# A nanobody against a Campylobacter acetyltransferase

The target is UDP-4-amino-4,6-dideoxy-N-acetyl-beta-L-altrosamine N-acetyltransferase from Campylobacter coli.

Target sequence: MIKLKNFTELNSQEIELIFKWRNHPDINQFMKTKYIDFEEHLRFLKKLHQDSSKKYFLVFQDEQIIGVIDFVNITTKSCEFGLYAKPNLKGVGQILMNEIIKYAFENLKVNHFTIYDEDKDFYHICLKQSDCKALPS

Starting nanobody, numbered sequentially rather than by an antibody scheme: EVQLVESGGGVVQPGGSLRLSCAASGSIDSIRVMAWYRQAPGKQRELVALIRSSGSTESADSVKGRFTISRVNAKDTVYLQMNSLRPEDTALYYCYMAGIRDGRHGFYWGQGTLVTVSS

Predicted starting complex, target first:
Amino acid sequence: MIKLKNFTELNSQEIELIFKWRNHPDINQFMKTKYIDFEEHLRFLKKLHQDSSKKYFLVFQDEQIIGVIDFVNITTKSCEFGLYAKPNLKGVGQILMNEIIKYAFENLKVNHFTIYDEDKDFYHICLKQSDCKALPS
Amino acid sequence: EVQLVESGGGVVQPGGSLRLSCAASGSIDSIRVMAWYRQAPGKQRELVALIRSSGSTESADSVKGRFTISRVNAKDTVYLQMNSLRPEDTALYYCYMAGIRDGRHGFYWGQGTLVTVSS
């Protein structure tokens, strides 16, 4: 059973966990800023309460934390999304992408979603949620 | 923030031509696909043509041989050359881009530009 927990609702242990993940080499290599200090992390979380253009979720599978999904720069005509798995956890990329697709259609009410397949230099464009096939990113 | 701005729509007679253009107003770090979609009244939005970062293209069967998609390599700009236009090409044409910005996958739609083909 998959559950999403909004970053605005995290407890102190979850806040420390995602801080460590954010600075973990497996994850921070994709970030514009490699390292942040804890105060910066707390300021980011505090700003999320008032910023409707960003949604960040901790993802649980059967009560176990498996990763993070996020959406930023949300407008009526655009969206940017990201995901990362728990460090050293493999095989969850498709689960995380499926949750991004689900949230986009069901909550953000998008009428299209685009999935990029780097192996084939191909974008698959879904016109409805049932047409989407999640790919590892 | 990224916004796509289309231009080039208008009214044209059957058999005529139009050239649509679309530019991104913000920076996208790596554009992976640029595309044109269209939506006629009472119909679903459909892909017209796309061009990938590799330069490869695809077009809907209904426009093959008549429409050509192209891009300017150093710019976030895509074009659609529409020749031999038919009344069934009448639609609102939307620019679409997908790519990478700040380590995230993003997709962006324009507002649309109207193309009307009528005698």

Nobody has measured binding here; every structure and outcome is a computed prediction.

## CDR1 and the target's tyrosines

What happens when the binder's CDR1 receives Arg32Lys?

Result: predicted binding is essentially unchanged. Lysine rests against target Tyr116 and Tyr123 as arginine does, suggesting that either long, positive side chain suits these rings. The starting design remains the incumbent, the best so far, on which the next round builds.

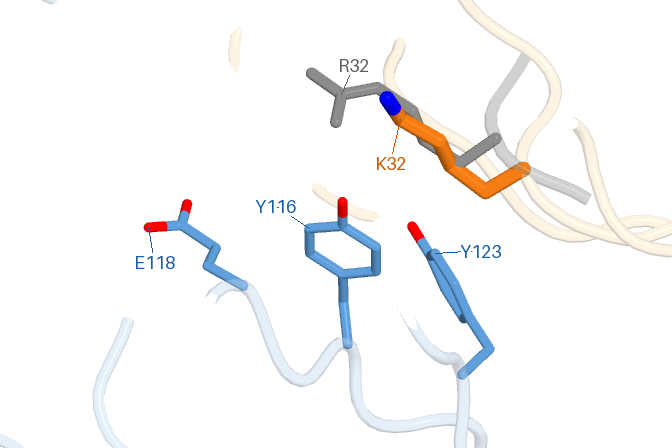
Arg32Lys beside target Tyr116, Glu118 and Tyr123, with the old side chain gray, the new one orange and target residues blue. Each close-up shows one of several predicted models, with close polar atoms joined by dashes; the text goes by what most predictions agree on, which may be fewer bonds.

## CDR3 along the target's strands

How does CDR3 respond to the larger side chains of Ala98Asn and His105Trp?

Result: the calculation has no clear preference. Asn98 leans on target Thr114, which alanine only grazes. Trp105 keeps histidine's backbone hydrogen bond and packing with target Phe81, and also reaches Tyr123. The added contact brings no evident benefit, and neither replacement is kept.

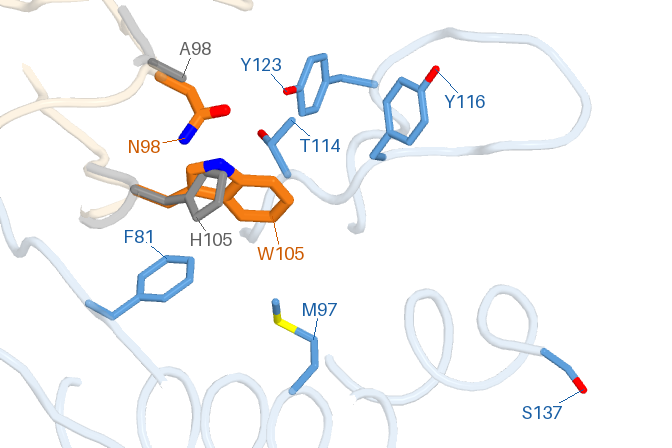
His105Trp and Ala98Asn near target Phe81, Thr114, Tyr116 and Tyr123.

What about Arg101Lys with Tyr108Arg, both in CDR3?

Result: predicted binding is greatly reduced. In the incumbent, Arg101 forms a salt bridge with target Glu80, while Tyr108 hydrogen-bonds to it and lies against Ser78. Positive replacements might seem to suit a glutamate, yet the variant cannot be placed reliably on the target. Either could be responsible.

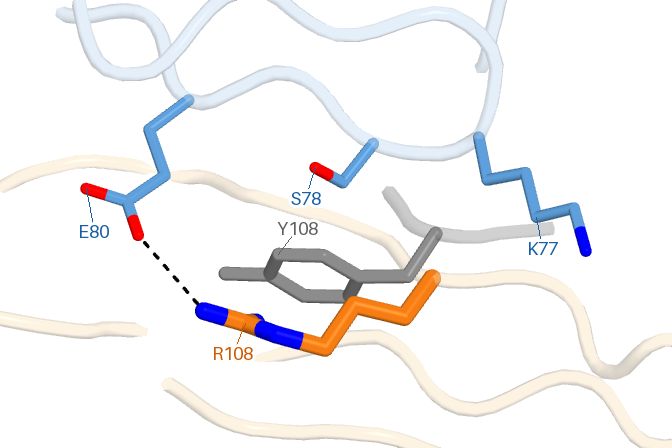
Tyr108Arg with target Lys77, Ser78 and Glu80.

Where does Arg52Lys in CDR2, paired with Phe107Ile in CDR3, leave the design?

Result: predicted binding stays about level, and the incumbent stands. Lys52 meets target Phe122, which arginine scarcely reaches, and binder Tyr37 gains contact with target His112. Ile107 retains the backbone hydrogen bond and packing with target Cys79 but loses Phe113. Gains and losses may cancel, or all may be minor.

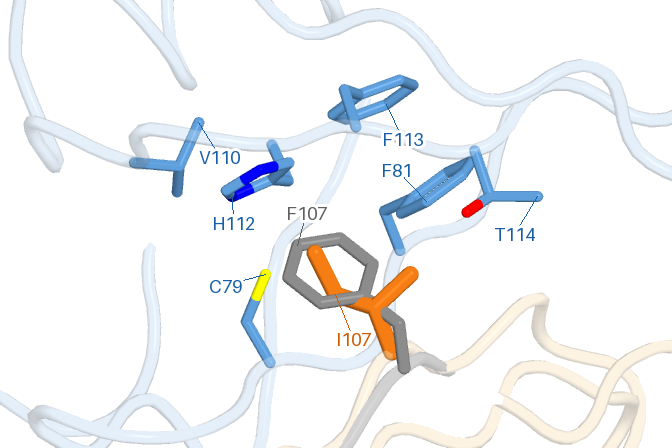
Phe107Ile among target Cys79, Phe81, His112 and Phe113.

What follows from Tyr108Phe, which removes a hydroxyl from CDR3?

Result: the calculation strongly disfavors it. No dependable complex emerges. Phenylalanine retains the ring but cannot hydrogen-bond to target Glu80, so that bond is probably an important part of the tyrosine's contribution.

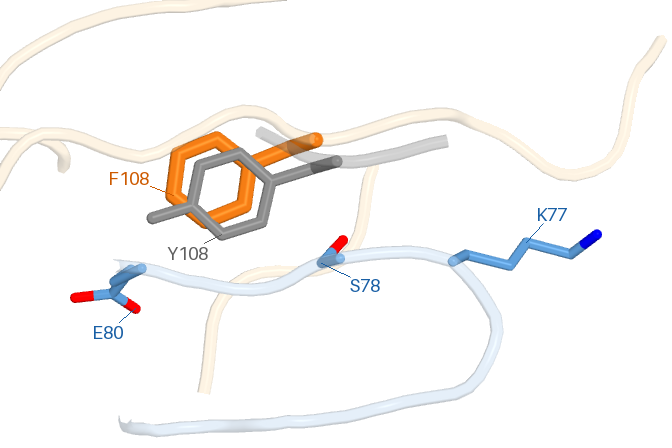
Tyr108Phe beside target Lys77, Ser78 and Glu80.

And Phe107Gly, which removes the neighboring side chain altogether?

Result: predicted binding is greatly improved. Position 107 gives up target Cys79 and Phe113, and its backbone hydrogen-bonds to His112 instead. Binder Tyr96 gains packing with target Ile125, and framework Trp109 with target Leu127, while some packing on target Ser78 and Glu80 disappears.

Since isoleucine brought no gain in its paired round, glycine's small size or flexibility may be what lets the loop settle differently. The Gly107 design becomes the incumbent.

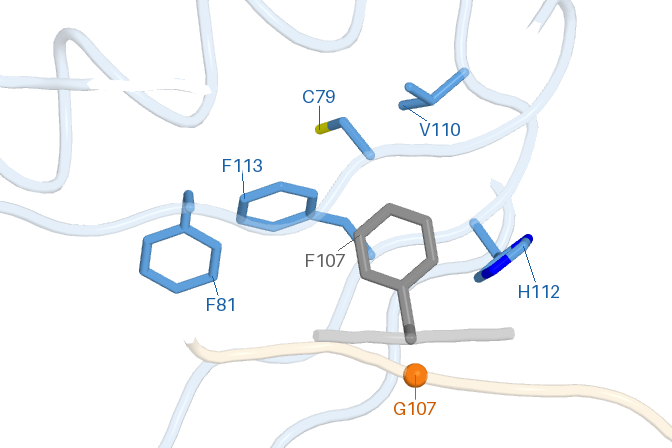
Phe107Gly with target Cys79, Phe81, His112 and Phe113.

## Around target Phe81 and Asp70

How does an acidic residue fare in CDR3, with His105Glu?

Result: predicted binding is sharply reduced. In the new incumbent, His105 touches target Phe81 and both packs against and hydrogen-bonds to Tyr116. Glutamate preserves the Phe81 contacts but loses Tyr116, and its charge probably suits these aromatic surroundings poorly. New contacts from binder Val33 and Tyr37 to target Ile125 and Leu127 do not compensate.

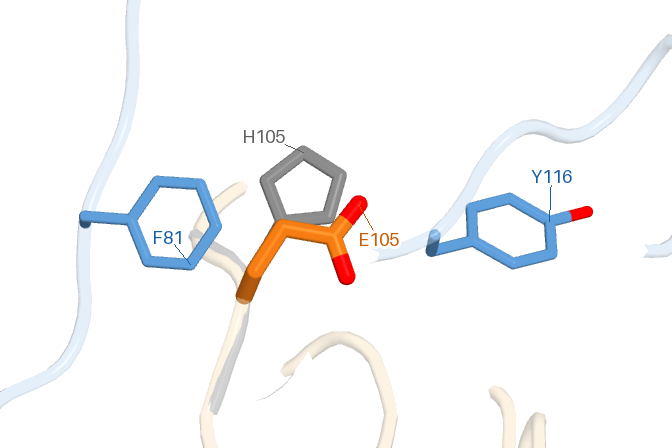
His105Glu beside target Phe81 and Tyr116.

What does Arg104Val do, one position earlier?

Result: it is heavily disfavored by the calculation. Arg104 forms a salt bridge with target Asp70, hydrogen-bonds to Tyr56 and lies against Val72 and Phe81. Short, nonpolar valine has neither the reach nor the polar groups for this, which plausibly explains why the variant finds no convincing placement.

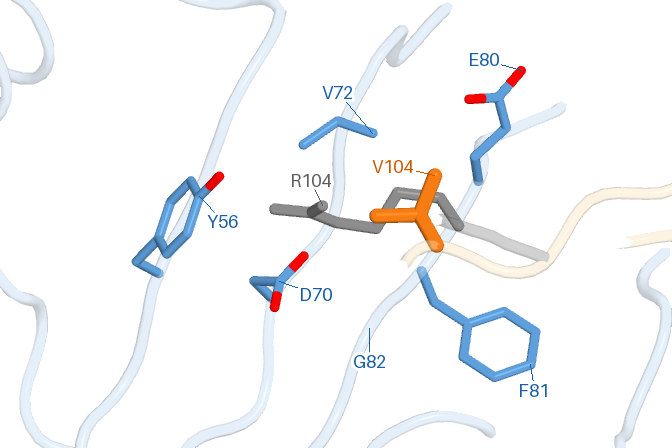
Arg104Val among target Tyr56, Asp70, Val72 and Phe81.

What if position 105 takes a neutral amide, through His105Gln?

Result: predicted binding is reduced, though less than with glutamate. Glutamine also holds target Phe81 and loses the packing and hydrogen bond with Tyr116. The comparison suggests that losing Tyr116 is costly and that negative charge adds a penalty.

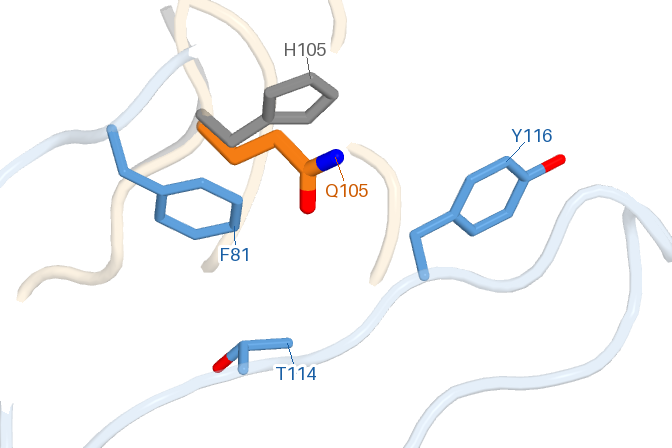
His105Gln with target Phe81, Thr114 and Tyr116.

How do Arg101Tyr and Gly103Met affect this stretch of CDR3?

Result: predicted binding falls steeply. The variant has no trustworthy bound arrangement. Tyrosine cannot reproduce the salt bridge from Arg101 to target Glu80, and methionine adds bulk where glycine just brushes target Phe30. Lost charge and crowding are both possible causes.

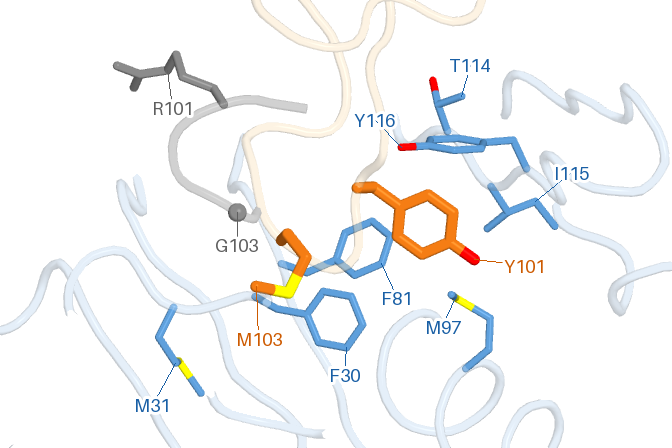
Arg101Tyr and Gly103Met laid onto the incumbent's pose, with target Phe30, Met31, Phe81 and Tyr116.

## Around target Tyr123 and Ile125

What comes of Val33Thr in CDR1 together with Ser56Gly in CDR2?

Result: the pair is strongly disfavored by the calculation. Threonine puts a hydroxyl where valine touches target Tyr123, and glycine removes the side chain of a serine that hydrogen-bonds to target Asp121. Either might matter, but the modelled complex is too uncertain to interpret.

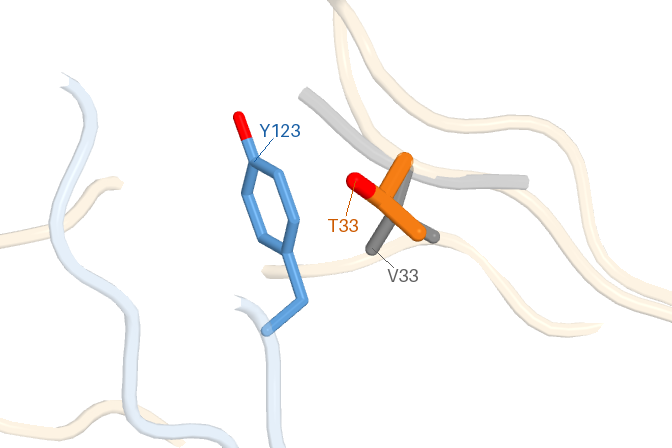
Val33Thr superimposed on the incumbent's pose beside target Tyr123.

How does CDR3 fare with Ile100Trp and His105Met?

Result: predicted binding is improved. Isoleucine hardly reaches target Tyr116, whereas Trp100 packs against Tyr116 and Tyr123 and hydrogen-bonds to the latter. Met105 loses histidine's hydrogen bond to target Tyr116, but keeps the backbone bond to Phe81 and nestles among Phe81, Thr114, Tyr116 and Tyr123. Binder Val33, Tyr37 and Arg52 also gain contact with target Ile125, Leu127 and Phe122, respectively.

Fuller coverage of this aromatic patch is a likely explanation, though neither replacement can be credited alone. Both join Gly107 in the incumbent.

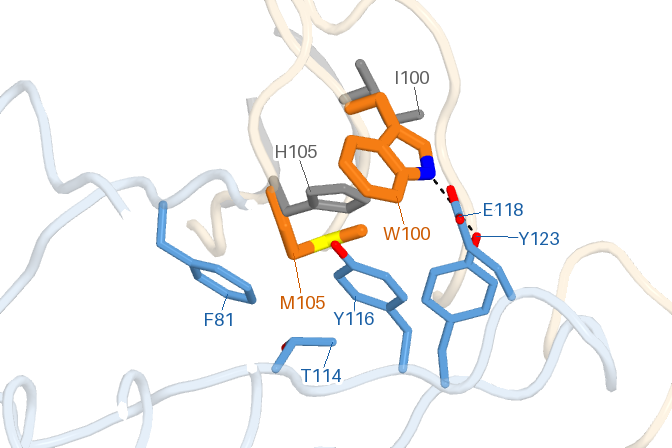
His105Met and Ile100Trp among target Phe81, Thr114, Tyr116 and Tyr123.

What is the effect of Leu50Trp in CDR2 with Tyr108Leu in CDR3?

Result: there is a large reduction in predicted binding. Trp50 lies against target His124 and Ile125, where leucine only skims Ile125. However, Leu108 loses the hydrogen bond to target Glu80 and finds no stable partner. Binder Arg32 switches its salt bridge from target Asp121 to Glu118, binder Arg52 leaves target Phe122, and binder Trp100 loses its bond to target Tyr123. The Tyr108Phe round makes position 108 the likelier cause, without clearing Trp50.

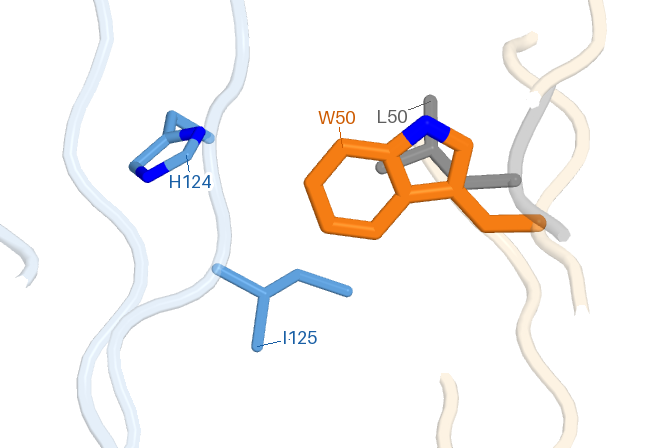
Leu50Trp beside target His124 and Ile125.

## CDR3 around target Thr114 and Glu80

What happens when Ala98Pro constrains the CDR3 backbone?

Result: the calculation disfavors it by a wide margin. Ala98 sits against target Thr114 in this incumbent, while the proline variant has no reliable placement. Proline restricts backbone angles and removes an amide hydrogen, either of which could disturb the loop.

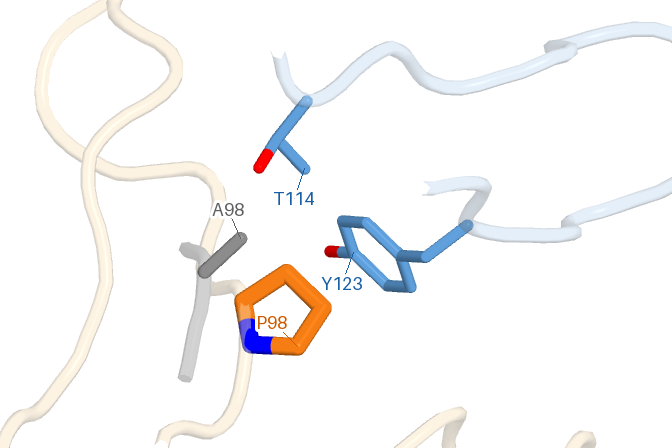
Ala98Pro near target Thr114 and Tyr123.

How do the polar CDR3 replacements Gly103Ser and Tyr108Asn compare with the incumbent?

Result: predicted binding is much reduced, with no credible complex to inspect. Serine adds a side chain where glycine lightly touches target Phe30, and asparagine is probably too short to reach target Glu80 as tyrosine does. This round cannot separate their effects.

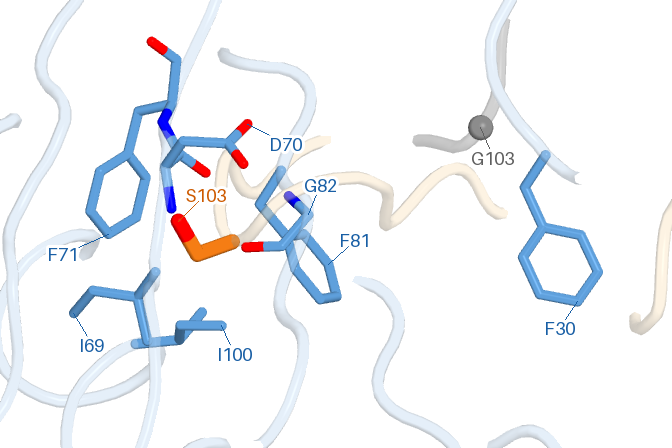
Gly103Ser laid onto the incumbent's pose, with target Phe30, Asp70, Phe81 and Gly82.

What about Tyr96Leu, at the base of CDR3?

Result: predicted binding drops markedly. Tyr96 hydrogen-bonds to target Thr114 and contacts His112 and Ile125; leucine keeps only Ile125. The binder shifts, its Arg32 losing target Asp121 and Tyr123, and its Val33 losing Ile125. The tyrosine thus appears to help orient the whole nanobody.

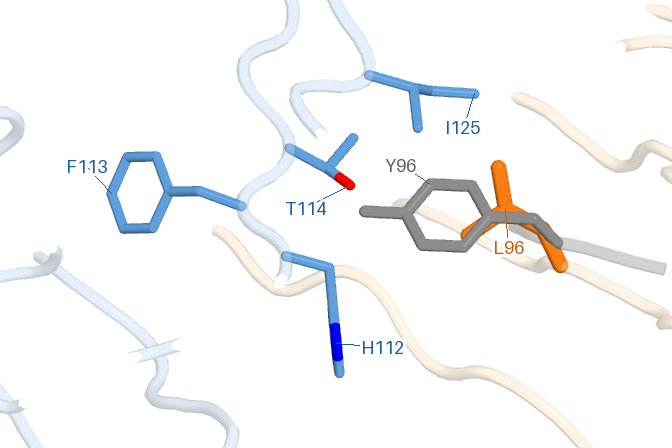
Tyr96Leu with target His112, Thr114 and Ile125.

What if two alanines grow, through Ala35Phe in CDR1 and Ala98Gln in CDR3?

Result: the calculation strongly favors the incumbent. Ala35 grazes target Ile125 and Ala98 rests on target Thr114, whereas the variant's position is unresolved. Crowding is plausible, but the earlier pair containing Asn98 was tolerated, so growth at position 98 is not always harmful.

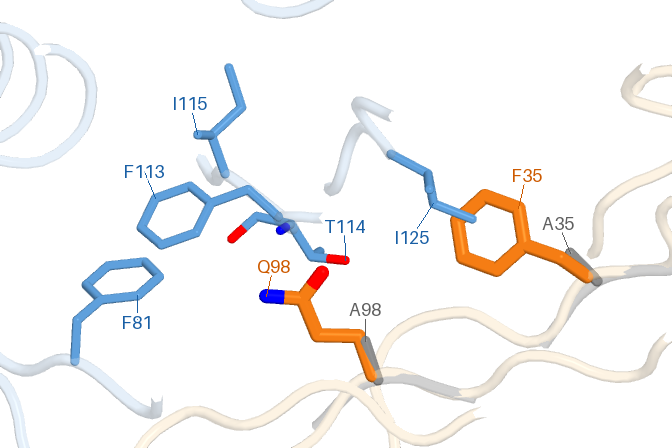
Ala98Gln and Ala35Phe superimposed on the incumbent's pose, with target Phe81, Thr114 and Ile125.

How does Met105Gly, which removes a CDR3 side chain, play out?

Result: predicted binding is severely reduced, and no well-defined complex forms in the model. Glycine could in principle keep the backbone bond to target Phe81, but it cannot replace methionine's packing with Phe81, Thr114, Tyr116 and Tyr123. Side-chain contact here seems essential.

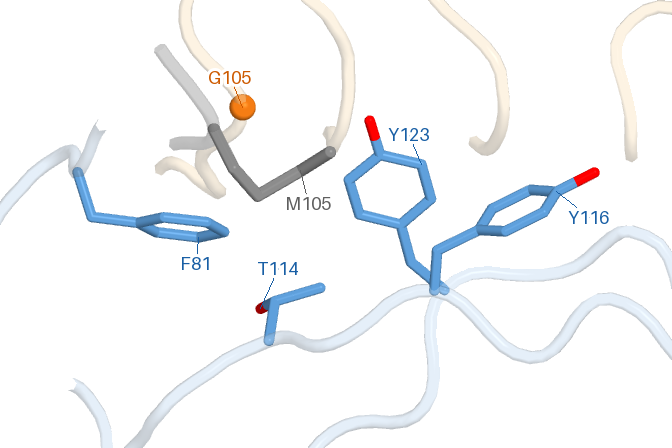
Met105Gly among target Phe81, Thr114, Tyr116 and Tyr123.

## The whole interface

The best design carries Ile100Trp, His105Met and Phe107Gly. Its predicted binding is greatly improved over the start, and its interface is modelled with confidence.

Final sequence: EVQLVESGGGVVQPGGSLRLSCAASGSIDSIRVMAWYRQAPGKQRELVALIRSSGSTESADSVKGRFTISRVNAKDTVYLQMNSLRPEDTALYYCYMAGWRDGRMGGYWGQGTLVTVSS

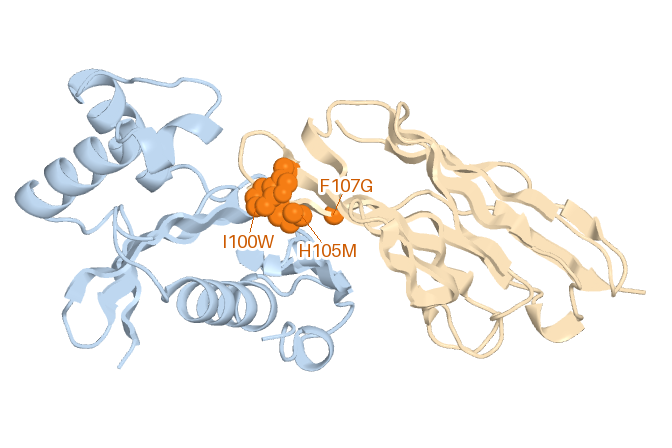
The final complex, with the target pale blue, the binder pale orange and side chains that differ from the start as orange spheres.

What, then, does this target want? The predictions favor a CDR3 that combines polar anchors with hydrophobic packing. Binder Arg104 supplies a long, positive partner for target Asp70, while binder Arg101 and Tyr108 engage target Glu80. Binder Tyr96 offers both a ring and a hydrogen bond near target Thr114. Single replacements support the roles of positions 96, 104 and 108; the evidence for 101 comes only from pairs.

Over target Phe81, Tyr116 and Tyr123, the calculation favors binder Trp100 and Met105 together. At binder position 107 it prefers glycine, with the backbone bonded to target His112 and framework Trp109 packed nearby. Binder position 32 accepts arginine or lysine.

In the binder, the predictions argue against losing the Tyr108 hydroxyl, trading Tyr96 or Arg104 for smaller aliphatic residues, putting proline at 98, or placing glutamate, glutamine or glycine at 105.